The target was a DUF5082 domain-containing protein from Butyrivibrio.

Target sequence: MNRSDKRSEIKKLDEQIKEFEAKIFKLEETYKEVKIHYNNIIKKVYEPQKAYDMSPFAVCGKEAQAEAEKYKERIVTELEKSLSDTSKFLSQIVVIKEKILKEKKDCEDKKKALETELDTIS

Starting antibody Fv, numbered sequentially along each chain: VH: EVQLVQSGAEVKKPGSSVKVSCKASGGTFSNVAFSWVRQAPGQGLEWMGAIIPNPSYTNYAQKFQGRVTITADESTSTAYMELSSLRSEDTAVYYCARHSFAPHEGDYWGQGTLVTVSS VL: NFMLTQPHSVSESPGKTVTISCTRSSGDIGRWDVQWYQQRPGSAPTTVIYENDERSSGVPDRFSGSIDSSSNSASLTISGLKTEDEADYYCQSDDFSLGGEVFGGGTKLTVL

This is the structural model for those sequences.
Amino acid sequence: MNRSDKRSEIKKLDEQIKEFEAKIFKLEETYKEVKIHYNNIIKKVYEPQKAYDMSPFAVCGKEAQAEAEKYKERIVTELEKSLSDTSKFLSQIVVIKEKILKEKKDCEDKKKALETELDTIS
Amino acid sequence: EVQLVQSGAEVKKPGSSVKVSCKASGGTFSNVAFSWVRQAPGQGLEWMGAIIPNPSYTNYAQKFQGRVTITADESTSTAYMELSSLRSEDTAVYYCARHSFAPHEGDYWGQGTLVTVSS
Amino acid sequence: NFMLTQPHSVSESPGKTVTISCTRSSGDIGRWDVQWYQQRPGSAPTTVIYENDERSSGVPDRFSGSIDSSSNSASLTISGLKTEDEADYYCQSDDFSLGGEVFGGGTKLTVL
């Protein structure tokens, strides 16, 4: 590979590194945004819903209280599933980012090796 | 509620291998990462590597690359760390730690496993 | 790659307040979460603070965490010091950029 080819390959690697950096940034922003929403759902929806007292429905009869408890249980169960699916999504973002970081590192190492070859002639 | 129980202390000779287990109970084995961290006598905490069992992914500290293997068995809820080509400077307490990807869940640590490498 | 620098030791009297610093060498401390671990002699570490300022279950409210972007540092503050607070304290950050956990060197807290 001549010096012109090495300089061209370095430019190609630089473009790939910048693309990886942009993907990493977007993944990081998505992760932080999803985490904020997860925390809000826990504090503002799930915890209050799980703690809600259905015993006042006993005024309308034991069947009314039992039905209210069943609705609460269904809502809490669906919230728990949604939160679990969201935590799975967060773990997937981390794994994808880690794989992109490895690819970026490989490009950086190749670039450094080419730069060293260009410098050792001078 | 979440508990990590590690295998017992081991005495090893230089050049051999050790495999430490970390059994998790009281929580899910999915949506988590298990890290392995060691602490030499009188020293600080040193990260060795981690596994995300699902989707399966491992990452190792550069210092240990080639000597450490971290695995997980979902059926037994157990993570493993194997360190090969042992040297005397590998004498340490080896900890597993569980990190949840669910926000507002703190980390949990195993009790530690003393590995002594001596002639 | 980055480092987290902690003071080697701090000491203070019972009932007083101590702050343990954790300074990040490169990259923004506030971008990713900082954890704080307590390790009593002969024991495994336990989490006292996660997500910068959230206390783990069972941790008294006299423990608090904070981030200071201007000094690029995290802090663990323990008010109303008790003798049982005597331990080693480690900060940790998930390096979302370089594929690893980074621990501070640890700070020995003495309560005298």

All structures and binding outcomes described here were predicted by a model, and none was measured.

## Round 1: VL L98I

VL L98I came out far behind the starting design, the first baseline, in the prediction. The original leucine, in CDR-L3, only grazed target L101, yet with isoleucine the model could not place the antibody reliably. Isoleucine branches closer to the backbone and might have strained the loop, but so faint a contact does not explain so large a drop.

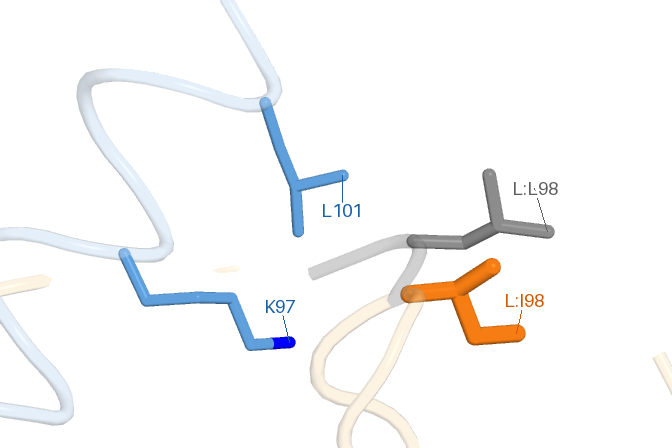
VL L98I near target K97 and L101, with the old side chain in gray, the new one in orange and target residues in blue. Dashes in these pictures mark polar contacts in a single prediction; a bond that most other predictions lack is treated as absent in the text.

## Round 2: VL E51T + F96Q

With VL E51T + F96Q, the antibody was much less likely to bind, by the model, and the pair was dropped. In the baseline, VL E51 in CDR-L2 rested against target K35. VL F96 in CDR-L3 nestled among target E28, Y31, V94 and K97, with a backbone hydrogen bond to that lysine.

The variant had no dependable pose. A flexible, polar glutamine is plausibly a poor substitute for a ring covering so much surface, although the two changes were not separated.

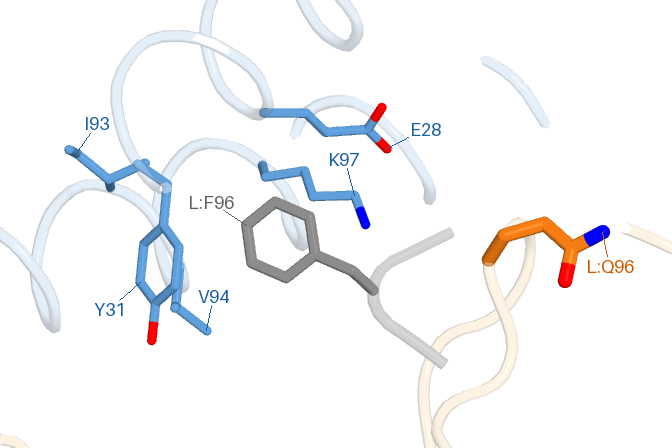
VL F96Q laid onto the baseline pose, with target E28, Y31, I93, V94 and K97.

## Round 3: VH N31E + F101M + VL L98W

The combination VH N31E + F101M + VL L98W fell behind in the prediction. VH N31 in CDR-H1 had hydrogen-bonded to target S87 and the backbone of S84. VH F101 in CDR-H3 had lain against target L90, S91 and V94, while VL L98 had only brushed target L101.

The model found no convincing placement for the variant. A new charge, a lost ring and added bulk arrived together, so none could be blamed alone.

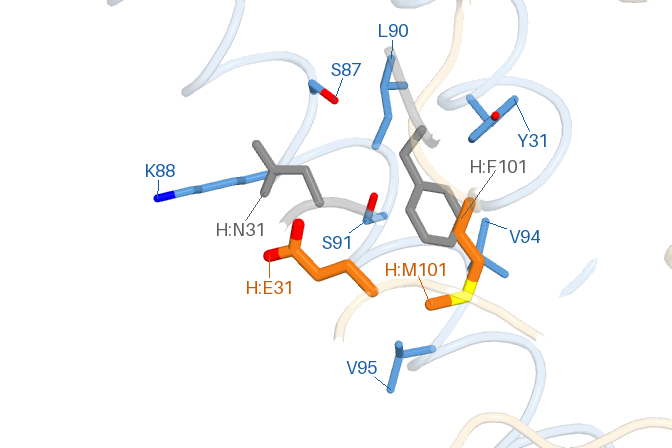
VH F101M and N31E with target Y31, S87, K88, L90, S91, V94 and V95.

## Round 4: VH N31W

VH N31W made binding less likely, by the model, so the starting design remained the baseline. Besides forming hydrogen bonds, the asparagine had fitted closely against target S87 and K88. Tryptophan gave no trustworthy pose, and a reasonable inference is that its double ring was too bulky for this polar patch.

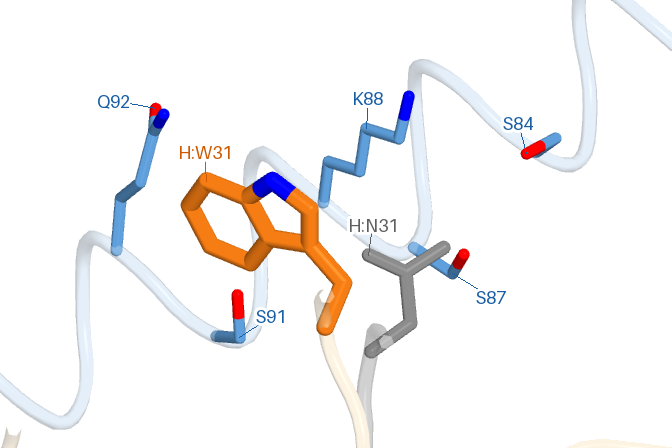
VH N31W overlaid on the baseline pose, beside target S84, S87, K88, S91 and Q92.

## Round 5: VH Y57L + VL F96R + S97L

The prediction put VH Y57L + VL F96R + S97L far behind the baseline. VH Y57 in CDR-H2 had covered target V95, E98 and K99, whereas VL S97 in CDR-L3 had only skimmed target K97 and L101. No new contacts could be read with confidence.

As in round 2, a large drop accompanied removal of the VL F96 ring from beside target Y31 and V94. That pattern suggests the ring mattered, though neither round isolated it.

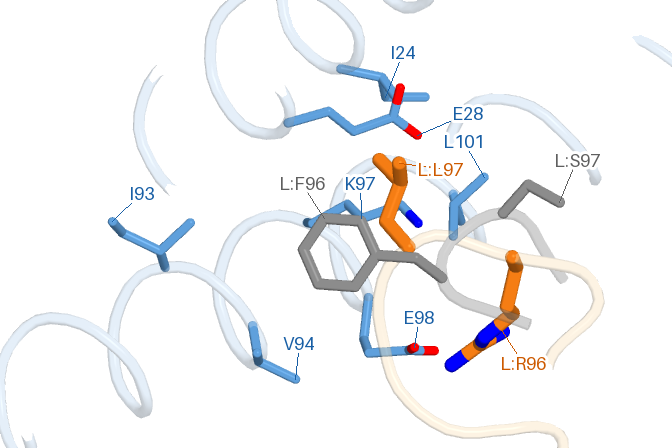
VL F96R and S97L laid onto the baseline pose, with target I24, E28, I93, V94, K97, E98 and L101.

## Round 6: VH P55Y + H104L

VH P55Y + H104L came out ahead in the prediction and became the baseline. At VH 55 in CDR-H2, proline had touched only target V95. Tyrosine kept that contact, reached target S91 and Q92, and hydrogen-bonded to S91. A ring bearing a hydroxyl can suit such a partly polar stretch of helix.

At VH 104 in CDR-H3, leucine gave up histidine's hydrogen bond to target N39 but stayed against N39 and K43 and added I42. Elsewhere, VH N31 gained a hydrogen bond to target S91, and VL E51 gained one to target N39. The credit belongs to the pair.

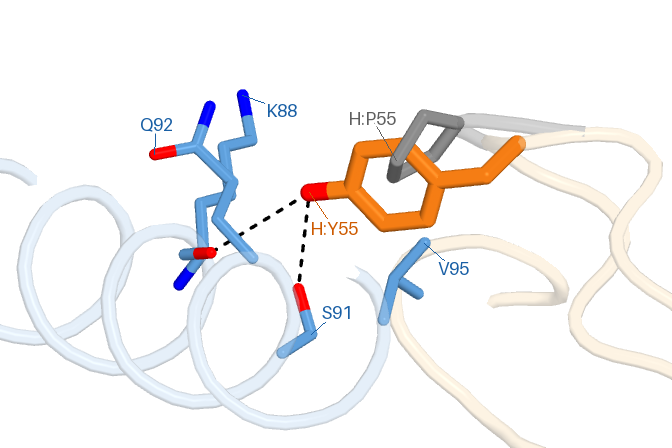
VH P55Y with target K88, S91, Q92 and V95.

## Round 7: VH F101T + VL R31N + E51Q

By the model, VH F101T + VL R31N + E51Q was far less likely to bind than the new baseline. VL R31 in CDR-L1 had formed salt bridges with target E28 and E29, despite lying near the like charge of target K32. A neutral asparagine cannot make such bridges.

The variant also removed the VH F101 ring from target S91 and V94 and altered VL E51, a partner of target N39. It had no reliable pose, and any of these changes could have contributed.

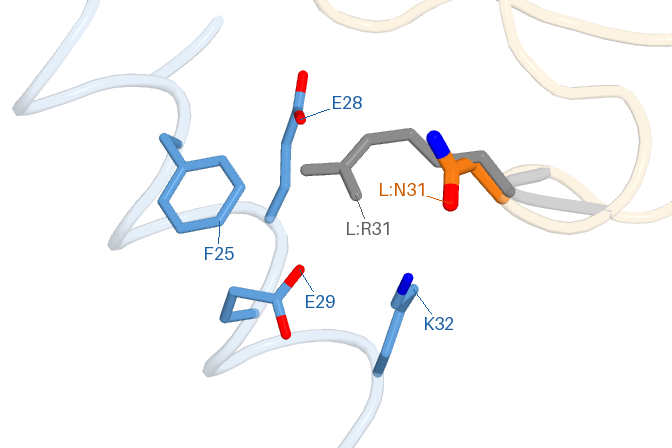
VL R31N superimposed on the baseline pose, with target F25, E28, E29 and K32.

## Round 8: VH N31T + VL G99N

VH N31T + VL G99N finished about level in the prediction and was not kept. Threonine retained contact with target K88 but lost asparagine's hydrogen bonds to target S87 and S91. In CDR-L3, VL G99 had grazed target E98, and its replacement made no lasting contact.

Meanwhile, VL E51 exchanged its hydrogen bond to target N39 for a salt bridge with target K35, and VH P103 lost touch with that lysine. Read alongside round 4, this suggests that modest size at VH 31 mattered more than particular hydrogen bonds, though compensation elsewhere is possible.

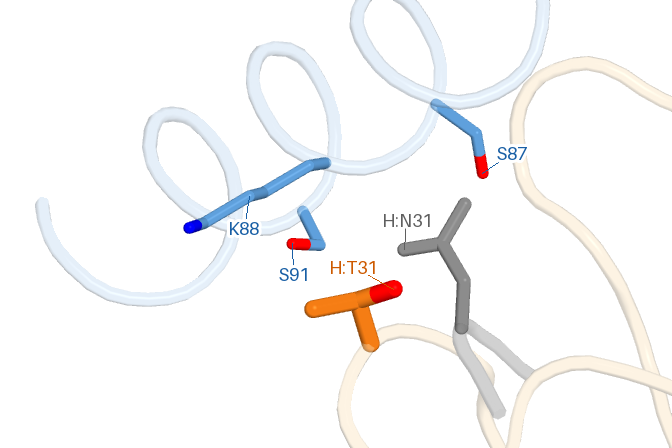
VH N31T with target S87, K88 and S91.

## Round 9: VH Y57K + F101L + VL S97F

VH Y57K + F101L + VL S97F trailed the baseline in the prediction. Where VH Y57 had touched target E98, K99 and K102, lysine reached only E98. Leucine at VH 101 kept target S91 and made a backbone hydrogen bond to target Y31 but lost V94, which the new VL F97 touched instead.

VH Y55 also lost its hydrogen bond to target S91 and its contact with Q92, and VL E51 again swapped its bond to target N39 for a bridge to K35. The new contacts apparently did not make up for the losses.

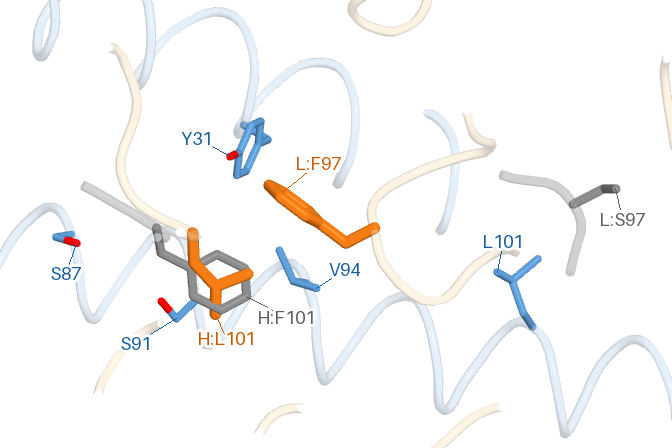
VH F101L and VL S97F with target Y31, S87, S91, V94 and L101.

## Round 10: VH F101N

On its own, VH F101N left the antibody much less likely to bind, by the model, and was discarded. Phenylalanine had pressed against target S91 and V94, whereas asparagine yielded no settled pose. This site probably needed a large nonpolar side chain. Consistent with a preference for the ring, the variants carrying methionine, threonine or leucine here had also fallen behind, although each included other changes.

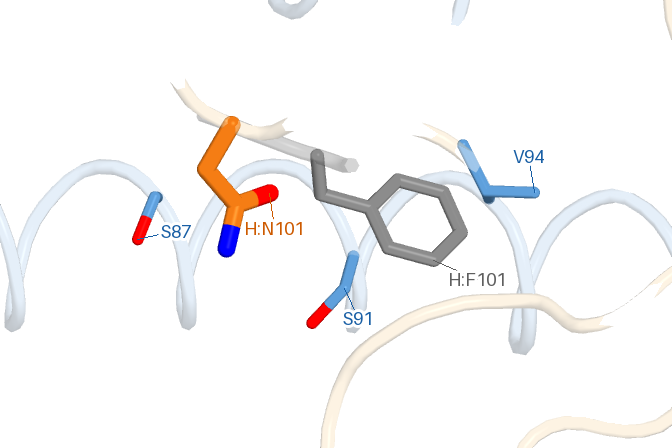
VH F101N laid onto the baseline pose, with target S87, S91 and V94.

## Round 11: VL G99R

The prediction was essentially unmoved by VL G99R, and the baseline stood. Glycine's faint contact with target E98 gave way to no steady contact, while VL E51 gained a salt bridge with target K35. Placing a positive residue near a glutamate did not ensure that the two would pair.

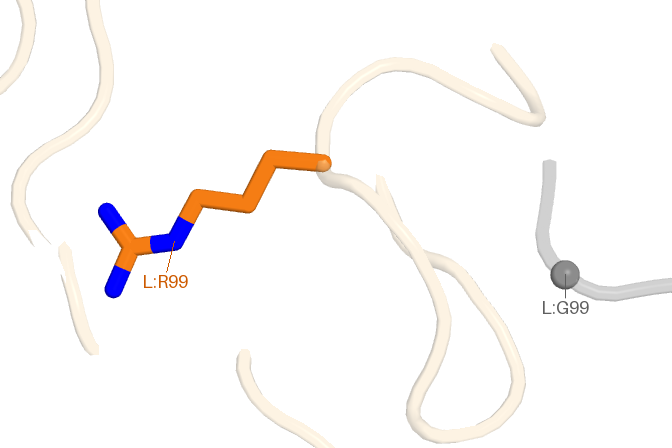
VL G99R, with the old binder laid onto the new pose and no target residue close enough to draw.

## Round 12: VH Y57I

VH Y57I was about as likely to bind as the baseline, by the model, and was not carried forward. Isoleucine kept target E98 and K99 and traded K102 for V95. VH N31 lost a hydrogen bond to target S87, and VH Y55 lost its bond to target S91 and its contact with Q92. A ring thus seemed optional at VH 57, perhaps because isoleucine still offered a nonpolar surface.

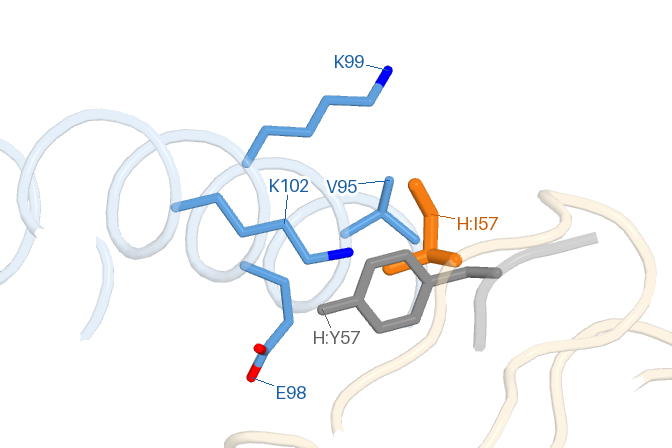
VH Y57I with target V95, E98, K99 and K102.

## Round 13: VH A33I + G106P + VL G99S

VH A33I + G106P + VL G99S moved ahead in the prediction, and all three changes entered the baseline. Neither VH 33 in CDR-H1 nor VH 106 in CDR-H3 made steady target contact before or after. Serine at VL 99 merely brushed target E98, as glycine had.

Elsewhere, VH P103 gained contact with target I42 and lost L90. Replacing flexible glycine with proline may have stiffened CDR-H3, but the contacts do not explain the gain.

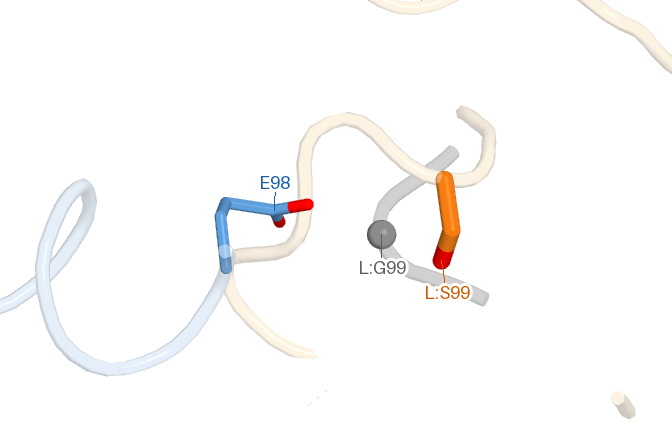
VL G99S with target E98.

## Round 14: VH L104Q

VH L104Q made binding more likely, by the model, and was kept. Leucine had leaned on target N39, I42 and K43. Glutamine replaced those contacts with a hydrogen bond to N39, the original histidine's partner, suggesting that a polar side chain suited this spot.

VH Y57 gained contact with target K99, and VL R31 stopped resting against target K32. The design advanced despite losing the salt bridges from VL D33 to target K35 and from VL E54 to target K43.

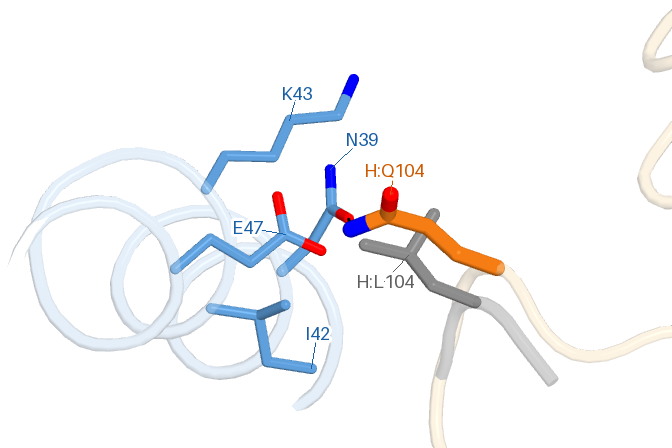
VH L104Q with target N39, I42, K43 and E47.

## The final design

The best design carried VH A33I + P55Y + H104Q + G106P + VL G99S. It came out far ahead of the start in the prediction, with moderate confidence in its modelled interface.

Final sequences: VH: EVQLVQSGAEVKKPGSSVKVSCKASGGTFSNVIFSWVRQAPGQGLEWMGAIIPNYSYTNYAQKFQGRVTITADESTSTAYMELSSLRSEDTAVYYCARHSFAPQEPDYWGQGTLVTVSS VL: NFMLTQPHSVSESPGKTVTISCTRSSGDIGRWDVQWYQQRPGSAPTTVIYENDERSSGVPDRFSGSIDSSSNSASLTISGLKTEDEADYYCQSDDFSLSGEVFGGGTKLTVL

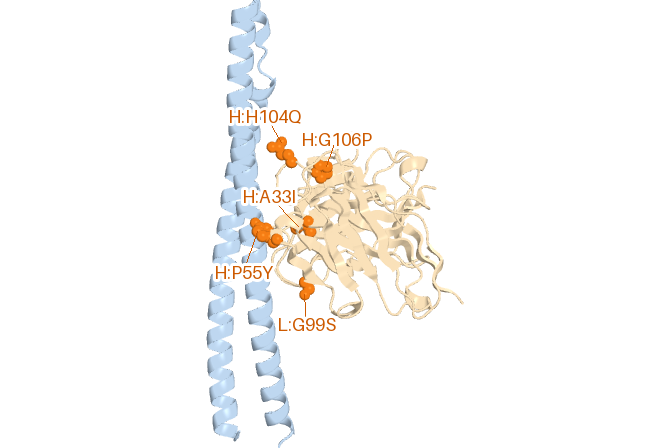
The final complex, with the target in pale blue, the binder in pale orange and side chains that differ from the start as orange spheres.

## What this target wants

The predictions favored aromatic side chains along the target helix bearing S91, V94 and V95. The clearest case was phenylalanine at VH 101, while support for VH Y55 and VL F96 came from combined changes. They also favored glutamine at VH 104, hydrogen-bonded to target N39, and a compact polar residue at VH 31. VH 57 accepted tyrosine or isoleucine. Arginine at VL 31 complemented target E28 and E29, though it was never changed alone.

The predictions argued against a small polar residue at VH 101, tryptophan at VH 31, isoleucine at VL 98 and, less directly, polar replacements for VL F96. VL 99 appeared tolerant, but sparse target contact did not guarantee that a position was unimportant.